Biochemist: The target is a Roadblock/LAMTOR2 domain-containing protein from Parachela: MAEELKRSIQEVMKATPGVRGVVIGDRDGVPILRVHDETVPETAFRPGFLSSVGFATDQASKLGHGKARHIISIHERHQMIHFQMDPLILTVIADADANTGILLSLDKELSDVMEAVRIAVQ

The starting nanobody, numbered sequentially along its chain, is: QVQLVESGGGLVQAGGSLRLSCAASGFTRTTRSSYWYRQAPGKEREWVAAIYDNDQSTEYADSVKGRFTISRDNAKNTVYLQMNSLKPEDTAVYYCYVYDWPTYWGQGTQVTVSA

Computed backbone of the complex, before any changes:
């Protein structure tokens, strides 16, 4: 099961230019699955960071524009998209210059993977 | 078959210390990151500490930094959480978690800190 899911993630990454990693976790910062190359900093997988994303999403949802659906951060070397797929968070880590618009489709491309993980952690 | 067994919980007065253990069987712990989480009644589960497989580095939640220390004994296939200067707010069931799929959790060990 885990190897099949990781393989599915790898195929989406190969098809999507600039993607360096995919992390699936929950809102408590529990890392469930990760697939990445060596360029992704270890801090991207740490529970303190993952739980901070959940907190940031909650705060962003208080800004009067409805529930935040995802958070995008663009940094010197990488960009990240954190998709809110309750009870899970899908984090995509990519090169800073990757096409953000293409990255925003990855929740759909990975929807079968995310459903399988959601069922397994119930 | 993989098993995680937590032990070392109990009742302690504020300011006291406890050492939790998480003994593993059925896999080699040296290749996997290990984590402690806790859950107080009526509250969401909260990450406490981690020890990472790649460089043996450690990380702590802000609420426990300086008071708790995670460590690993690879020969015994066991991860420890040394908890010092305990506060009533540390009262919770403490869970051991080992990263990989399928995920591995222990059954939990109760820590109760009385004022």
């Amino acid at each position: 099961m885990a190897e099949e899911l990781k393989r599915s993630i790898q195929e989406v990454m190969k098809a999507t230019p600039g993607v360096r990693g995919v992390v699936i976790g929950d809102r408590d910062g529990v890392p469930i699955l990760r697939v990445h190359d060596e360029t992704v900093p270890e801090t991207a997988f740490r529970p303190g960071f993952l739980s901070s994303v959940g907190f940031a999403t909650d705060q962003a949802s208080k800004l009067g524009h409805g529930k935040a659906r995802h958070i995008i951060s663009i940094h010197e070397r990488h960009q990240m998209i954190h998709f809110q797929m309750d009870p899970l968070i899908l984090t995509v880590i990519a090169d800073a210059d990757a096409n953000t618009g293409i990255l925003l489709s990855l929740d759909k491309e990975l929807s079968d993977v995310m459903e399988a993980v959601r069922i397994a952690v119930q | 078959q993989v098993q995680l067994v937590e032990s070392g919980g109990g009742l302690v007065q504020a300011g006291g210390s406890l050492r939790l253990s998480c003994a593993a069987s059925g896999f080699t712990r040296t290749t996997r990151s290990s984590y402690w989480y806790r859950q107080a009644p009526g509250k969401e589960r909260e990450w406490v500490a981690a020890i990472y497989d790649n460089d043996q580095s450690t990380e702590y939640a802000d609420s426990v930094k300086g008071r708790f220390t995670i460590s690993r004994d690879n020969a015994k296939n066991t991860v420890y959480l040394q908890m010092n200067s305990l506060k009533p707010e540390d009262t919770a069931v403490y869970y051991c978690y080992v990263y990989d799929w399928p995920t591995y959790w222990g059954q939990g060990t109760q820590v109760t800190v009385s004022a």

Structural biologist: Every structure and outcome here reflects a computed picture of the interface rather than an experiment.

Biochemist: What happens with the nanobody's Ser33 to Gly in CDR1 and Asp100 to Thr in CDR3?

Structural biologist: That variant is inferior to the start by the score. Neither has a reliable placement on the target, so contacts cannot explain the difference.

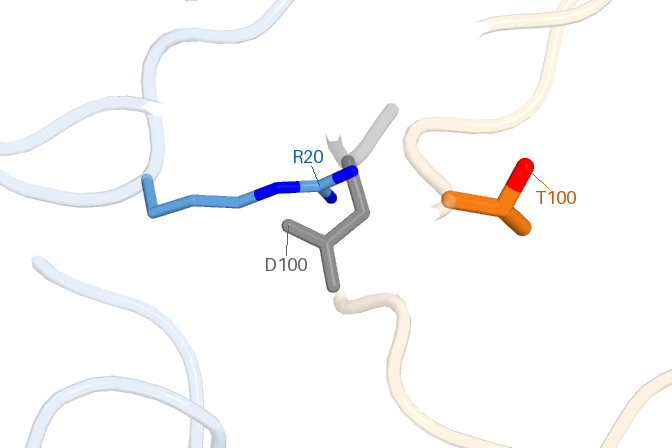
Asp100 to Thr with target Arg20, the old binder overlaid on the new pose; close-ups show old side chains gray, new ones orange and target residues blue. Here and below, any dashes link polar atoms that lie close in one sampled model; the text follows the consensus of the predictions, so the two can differ.

Biochemist: How about Tyr35 to Gln in CDR1, Asp55 to Glu in CDR2 and Trp101 to Gly in CDR3?

Structural biologist: Also inferior. Two aromatic side chains go, but the pose stays uncertain and no single substitution can be blamed.

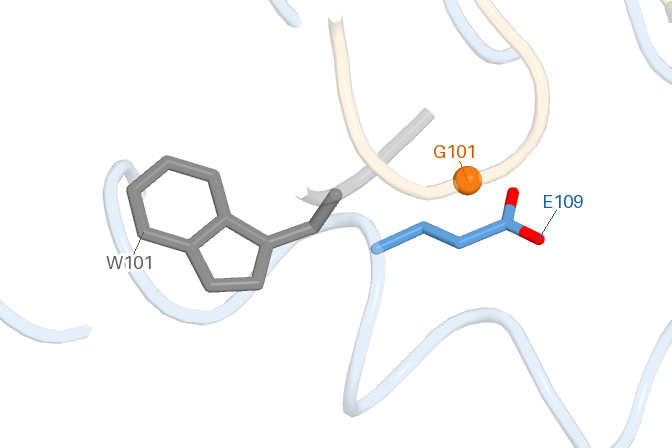
Trp101 to Gly with target Glu109, the old binder overlaid on the new pose.

Biochemist: And Asp55 to Tyr alone?

Structural biologist: It too is inferior to the start, with no dependable pose to say why.

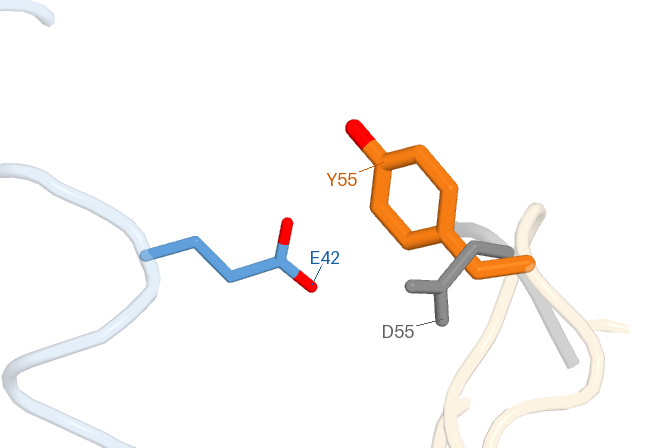
Asp55 to Tyr with target Glu42, the old binder overlaid on the new pose.

Biochemist: What about Arg32 to Asp in CDR1 with Ser57 to Asp in CDR2?

Structural biologist: This pair is superior by the score and becomes the working design. A credible pose appears, though neither aspartate touches the target consistently. The added negative charge might suit a surface bearing target Arg34 and Arg46, but that is conjecture.

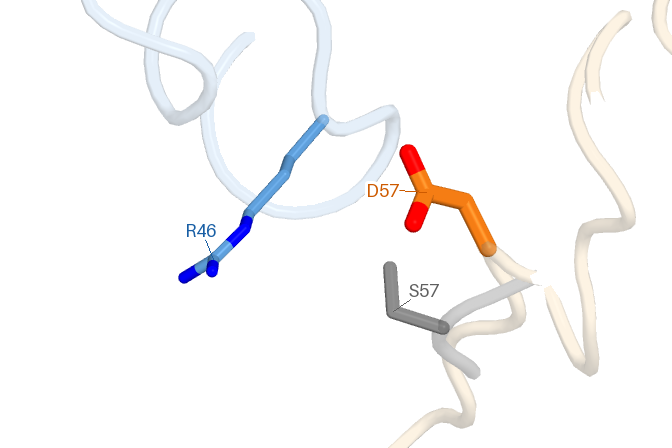
Ser57 to Asp, shown with target Arg46.

Biochemist: In CDR3, what comes of Tyr99 to Leu, Pro102 to Leu and Thr103 to Ser?

Structural biologist: The variant is far superior, and all three are carried forward. Tyr99 lay against the target's strand region from Pro31 to Arg34. Leu99 keeps Pro31 and Arg34, hydrogen-bonds to Arg34 through its backbone and reaches target Phe45. Leu102 rests on target Leu33, whereas the proline had no lasting contact. Ser103 touches target Ile32 as threonine did, adding hydrogen bonds to the backbones of Pro31 and Ile32.

Elsewhere, the nanobody's Asp100 gains a backbone hydrogen bond to target Arg34, Trp101 meets target Lys6, and Tyr35 leaves target Pro31 to bond with the Phe45 backbone. Hydrogen bonds from the nanobody's Ser33 and Tyr37 to target Arg34 and Gly29, respectively, disappear. CDR3 seems to settle along the strand, perhaps helped by losing proline's backbone constraint, though the three substitutions cannot be separated.

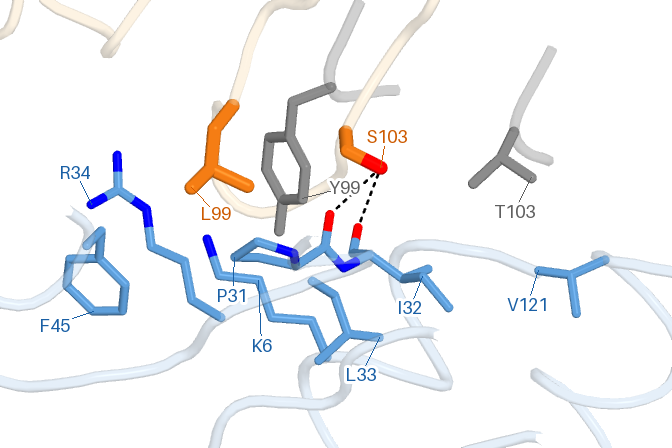
Tyr99 to Leu and Thr103 to Ser, with target residues including Pro31, Ile32, Leu33, Arg34 and Phe45.

Biochemist: What does Tyr97 to Gln do, at the base of CDR3?

Structural biologist: By the score, it is inferior to the working design. Tyrosine sits against target Val30 and hydrogen-bonds to the Pro31 backbone, while glutamine only grazes both. The nanobody's Ser103 also loses a bond to the target's Ile32 backbone, suggesting that the ring helps seat the loop.

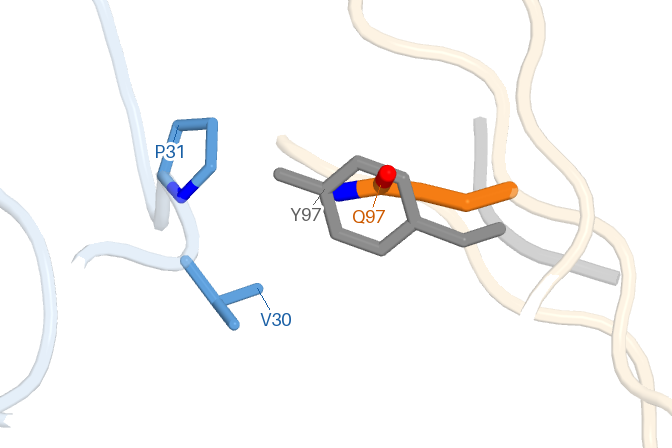
Tyr97 to Gln, with target Val30 and Pro31.

Biochemist: And Tyr97 to Leu with Trp101 to Asp?

Structural biologist: That combination is far inferior. Leu97 just brushes target Val30 and loses the bond to Pro31. Asp101 keeps the backbone pairing with target Arg34 and forms a salt bridge with Lys6, but gives up tryptophan's packing on Ala2 and Leu33. The nanobody's Tyr35 and Leu99 also lose target Phe45. One salt bridge apparently cannot make up for losing both aromatics.

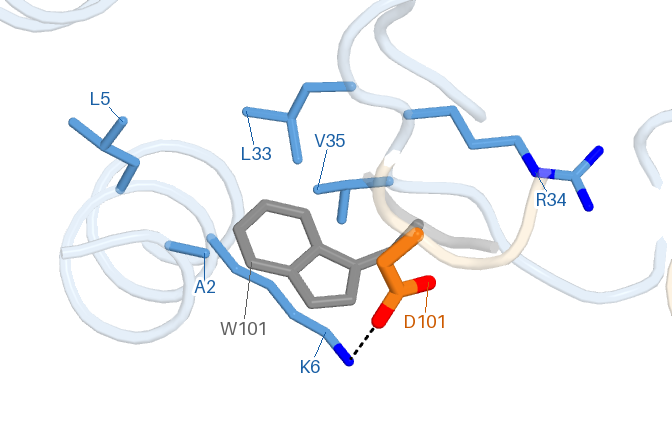
Trp101 to Asp, with target residues including Ala2, Lys6, Leu33 and Arg34.

Biochemist: How does Tyr35 to His fare with Asp100 to Ser?

Structural biologist: It is far inferior, and the pose becomes unreliable. In the working design, Tyr35 touches target Pro47 and bonds to the Phe45 backbone, while Asp100 bonds to target Arg34 through its own backbone. Serine could in principle do likewise, so that bond does not explain the drop, and either substitution may be responsible.

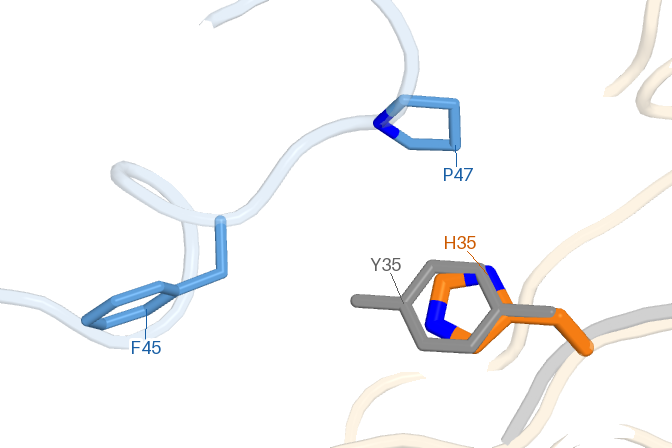
Tyr35 to His with target Phe45 and Pro47, the variant overlaid on the earlier pose.

Biochemist: What about Trp101 to Tyr, one aromatic for another?

Structural biologist: Far inferior by the score, with no trustworthy placement left. Tryptophan spans Ala2 and Lys6 on a target helix and Leu33 on the strand. Its broad double ring probably fills that space in a way neither tyrosine nor aspartate can.

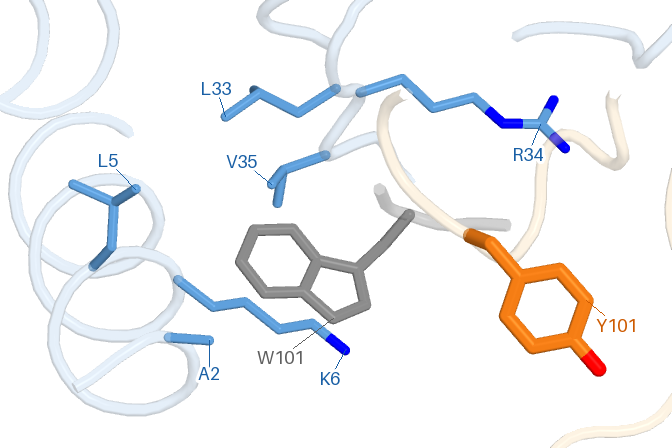
Trp101 to Tyr with target residues including Ala2, Lys6 and Leu33, the variant overlaid on the earlier pose.

Biochemist: And Tyr35 to Phe?

Structural biologist: The two are about level by the score, so the working design stands. Phenylalanine stays against target Pro47 but lacks the hydroxyl to bond with the Phe45 backbone. That bond appears dispensable.

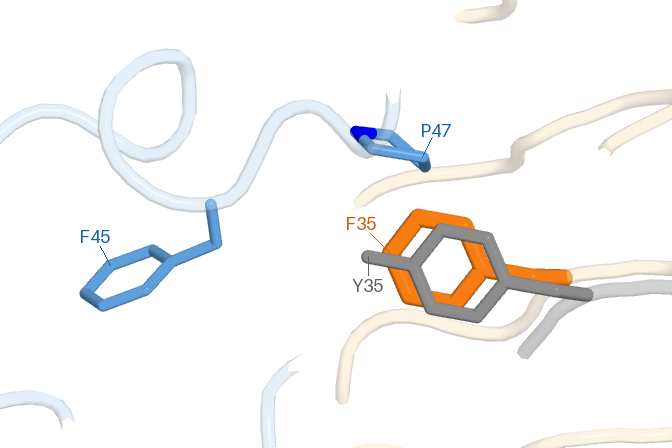
Tyr35 to Phe, with target Phe45 and Pro47.

Biochemist: What about Tyr35 to Val?

Structural biologist: Valine is superior and enters the working design. It also keeps target Pro47 and drops the bond to Phe45. A compact nonpolar side chain may fit more easily against the proline, although no new contact accounts for the gain.

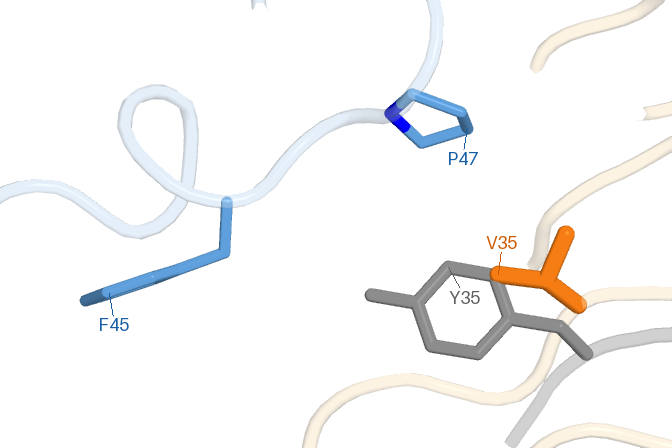
Tyr35 to Val, with target Phe45 and Pro47.

Biochemist: Back in CDR3, what follows from Leu102 to Tyr and Ser103 to Trp?

Structural biologist: A far inferior variant, whose position on the target is uncertain. Leu102 rested on target Leu33, and Ser103 bonded to the backbones of target Pro31 and Ile32. One or both rings may be too bulky for so close an approach to the strand.

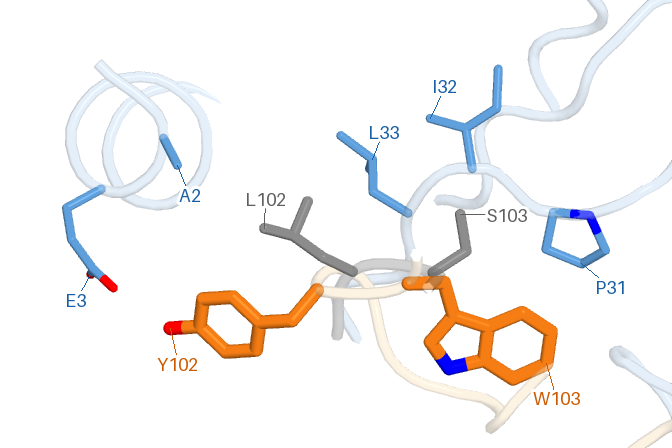
Leu102 to Tyr and Ser103 to Trp with target residues including Pro31, Ile32 and Leu33, the variant overlaid on the earlier pose.

Biochemist: How about Ser33 to Met with Asp55 to Gly?

Structural biologist: Together they are superior by the score, and both are kept. Ser33 had been hydrogen-bonding to target Glu42; methionine instead lies against target Phe45 and Pro47, a good match for its flexible nonpolar chain. Position 55 has no persistent contact either way, and the nanobody's Asp57 now sits near the like charge of Glu42. The new packing is a plausible cause, but glycine may contribute.

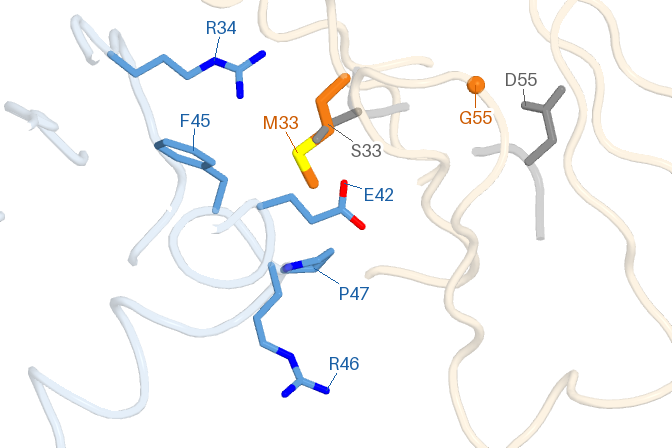
Ser33 to Met and Asp55 to Gly, with target residues including Glu42, Phe45 and Pro47.

Biochemist: Then Met33 to Asp, with Ala50 to Met in CDR2?

Structural biologist: The result is far inferior and has no dependable pose. Both original residues touch target Pro47, and Met33 also covers Phe45. A charge against that nonpolar patch, crowding at position 50, or both could be the cause.

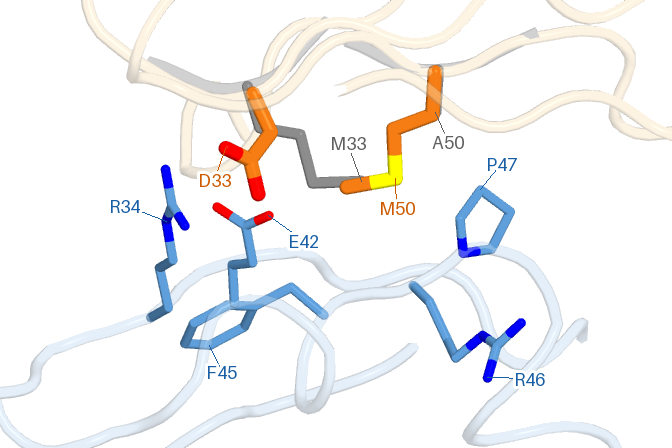
Met33 to Asp and Ala50 to Met with target residues including Phe45 and Pro47, the variant overlaid on the earlier pose.

Biochemist: What of Val35 to Gln, Leu99 to Pro and, in CDR2, Glu59 to Gln?

Structural biologist: Again far inferior, and the placement turns doubtful. Gln35 puts a polar group where valine met target Pro47. Gln59 lacks the charge for glutamate's salt bridge with target Arg46. Pro99 constrains a backbone that hydrogen-bonded to target Arg34 and replaces leucine's packing there and on Pro31. Any of these could matter.

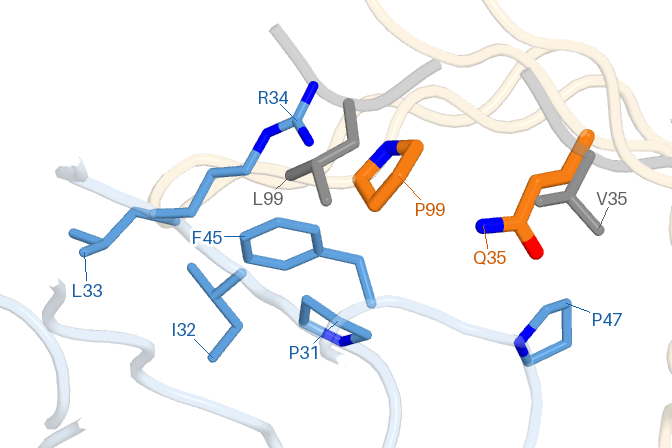
Val35 to Gln and Leu99 to Pro with target residues including Pro31, Arg34 and Pro47, the variant overlaid on the earlier pose.

Biochemist: And Tyr52 to Asn in CDR2?

Structural biologist: It is superior by the score and is kept. Tyrosine lay against target Glu42 and Arg46, whereas asparagine only skims Glu42. The salt bridge with Arg46 passes from the nanobody's Glu59 to Asp57, Glu59 bonds to the target's Gly48 backbone, and Met33 loses target Pro47. Removing the ring may give Asp57 access to the arginine.

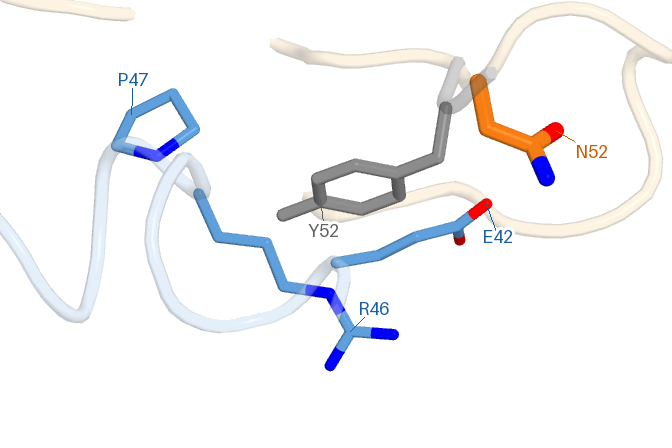
Tyr52 to Asn, with target Glu42, Arg46 and Pro47.

Biochemist: Which design is best overall?

Structural biologist: That one, which is far superior to the start and has a confidently predicted interface. It carries Asp32, Met33, Val35, Asn52, Gly55, Asp57, Leu99, Leu102 and Ser103: QVQLVESGGGLVQAGGSLRLSCAASGFTRTTDMSVWYRQAPGKEREWVAAINDNGQDTEYADSVKGRFTISRDNAKNTVYLQMNSLKPEDTAVYYCYVLDWLSYWGQGTQVTVSA

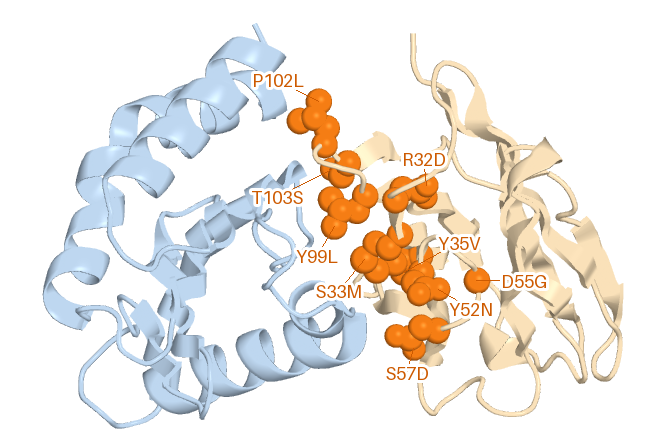
The final complex, with the target pale blue, the binder pale orange and side chains that differ from the start as orange spheres.

Biochemist: So what does this target want from a binder?

Structural biologist: The predictions favor a CDR3 that follows the target from Val30 to Arg34, with backbone hydrogen bonds from nanobody positions 99, 100, 101 and 103. Around these, they favor tyrosine at 97, leucines at 99 and 102, a small serine at 103, and tryptophan at 101 to bridge helix and strand.

The target's Phe45 and Pro47 suit modest nonpolar side chains, here the nanobody's Met33, Val35 and Ala50. Its Arg46 pairs with an acidic CDR2 residue, with asparagine preferred over tyrosine nearby at 52. The framework contributes too, though no variant tests it: Tyr37 and Trp105 cover target Val30, Trp47 meets target Pro47 and Gly48, and Arg45 forms salt bridges with target Asp26 and Asp28.

The predictions argue most directly against replacing the nanobody's Trp101 or Tyr97. Less certainly, because these substitutions come in combinations, they discourage polar groups at 33 and 35, bulk at 50, 102 and 103, and proline at 99 or 102.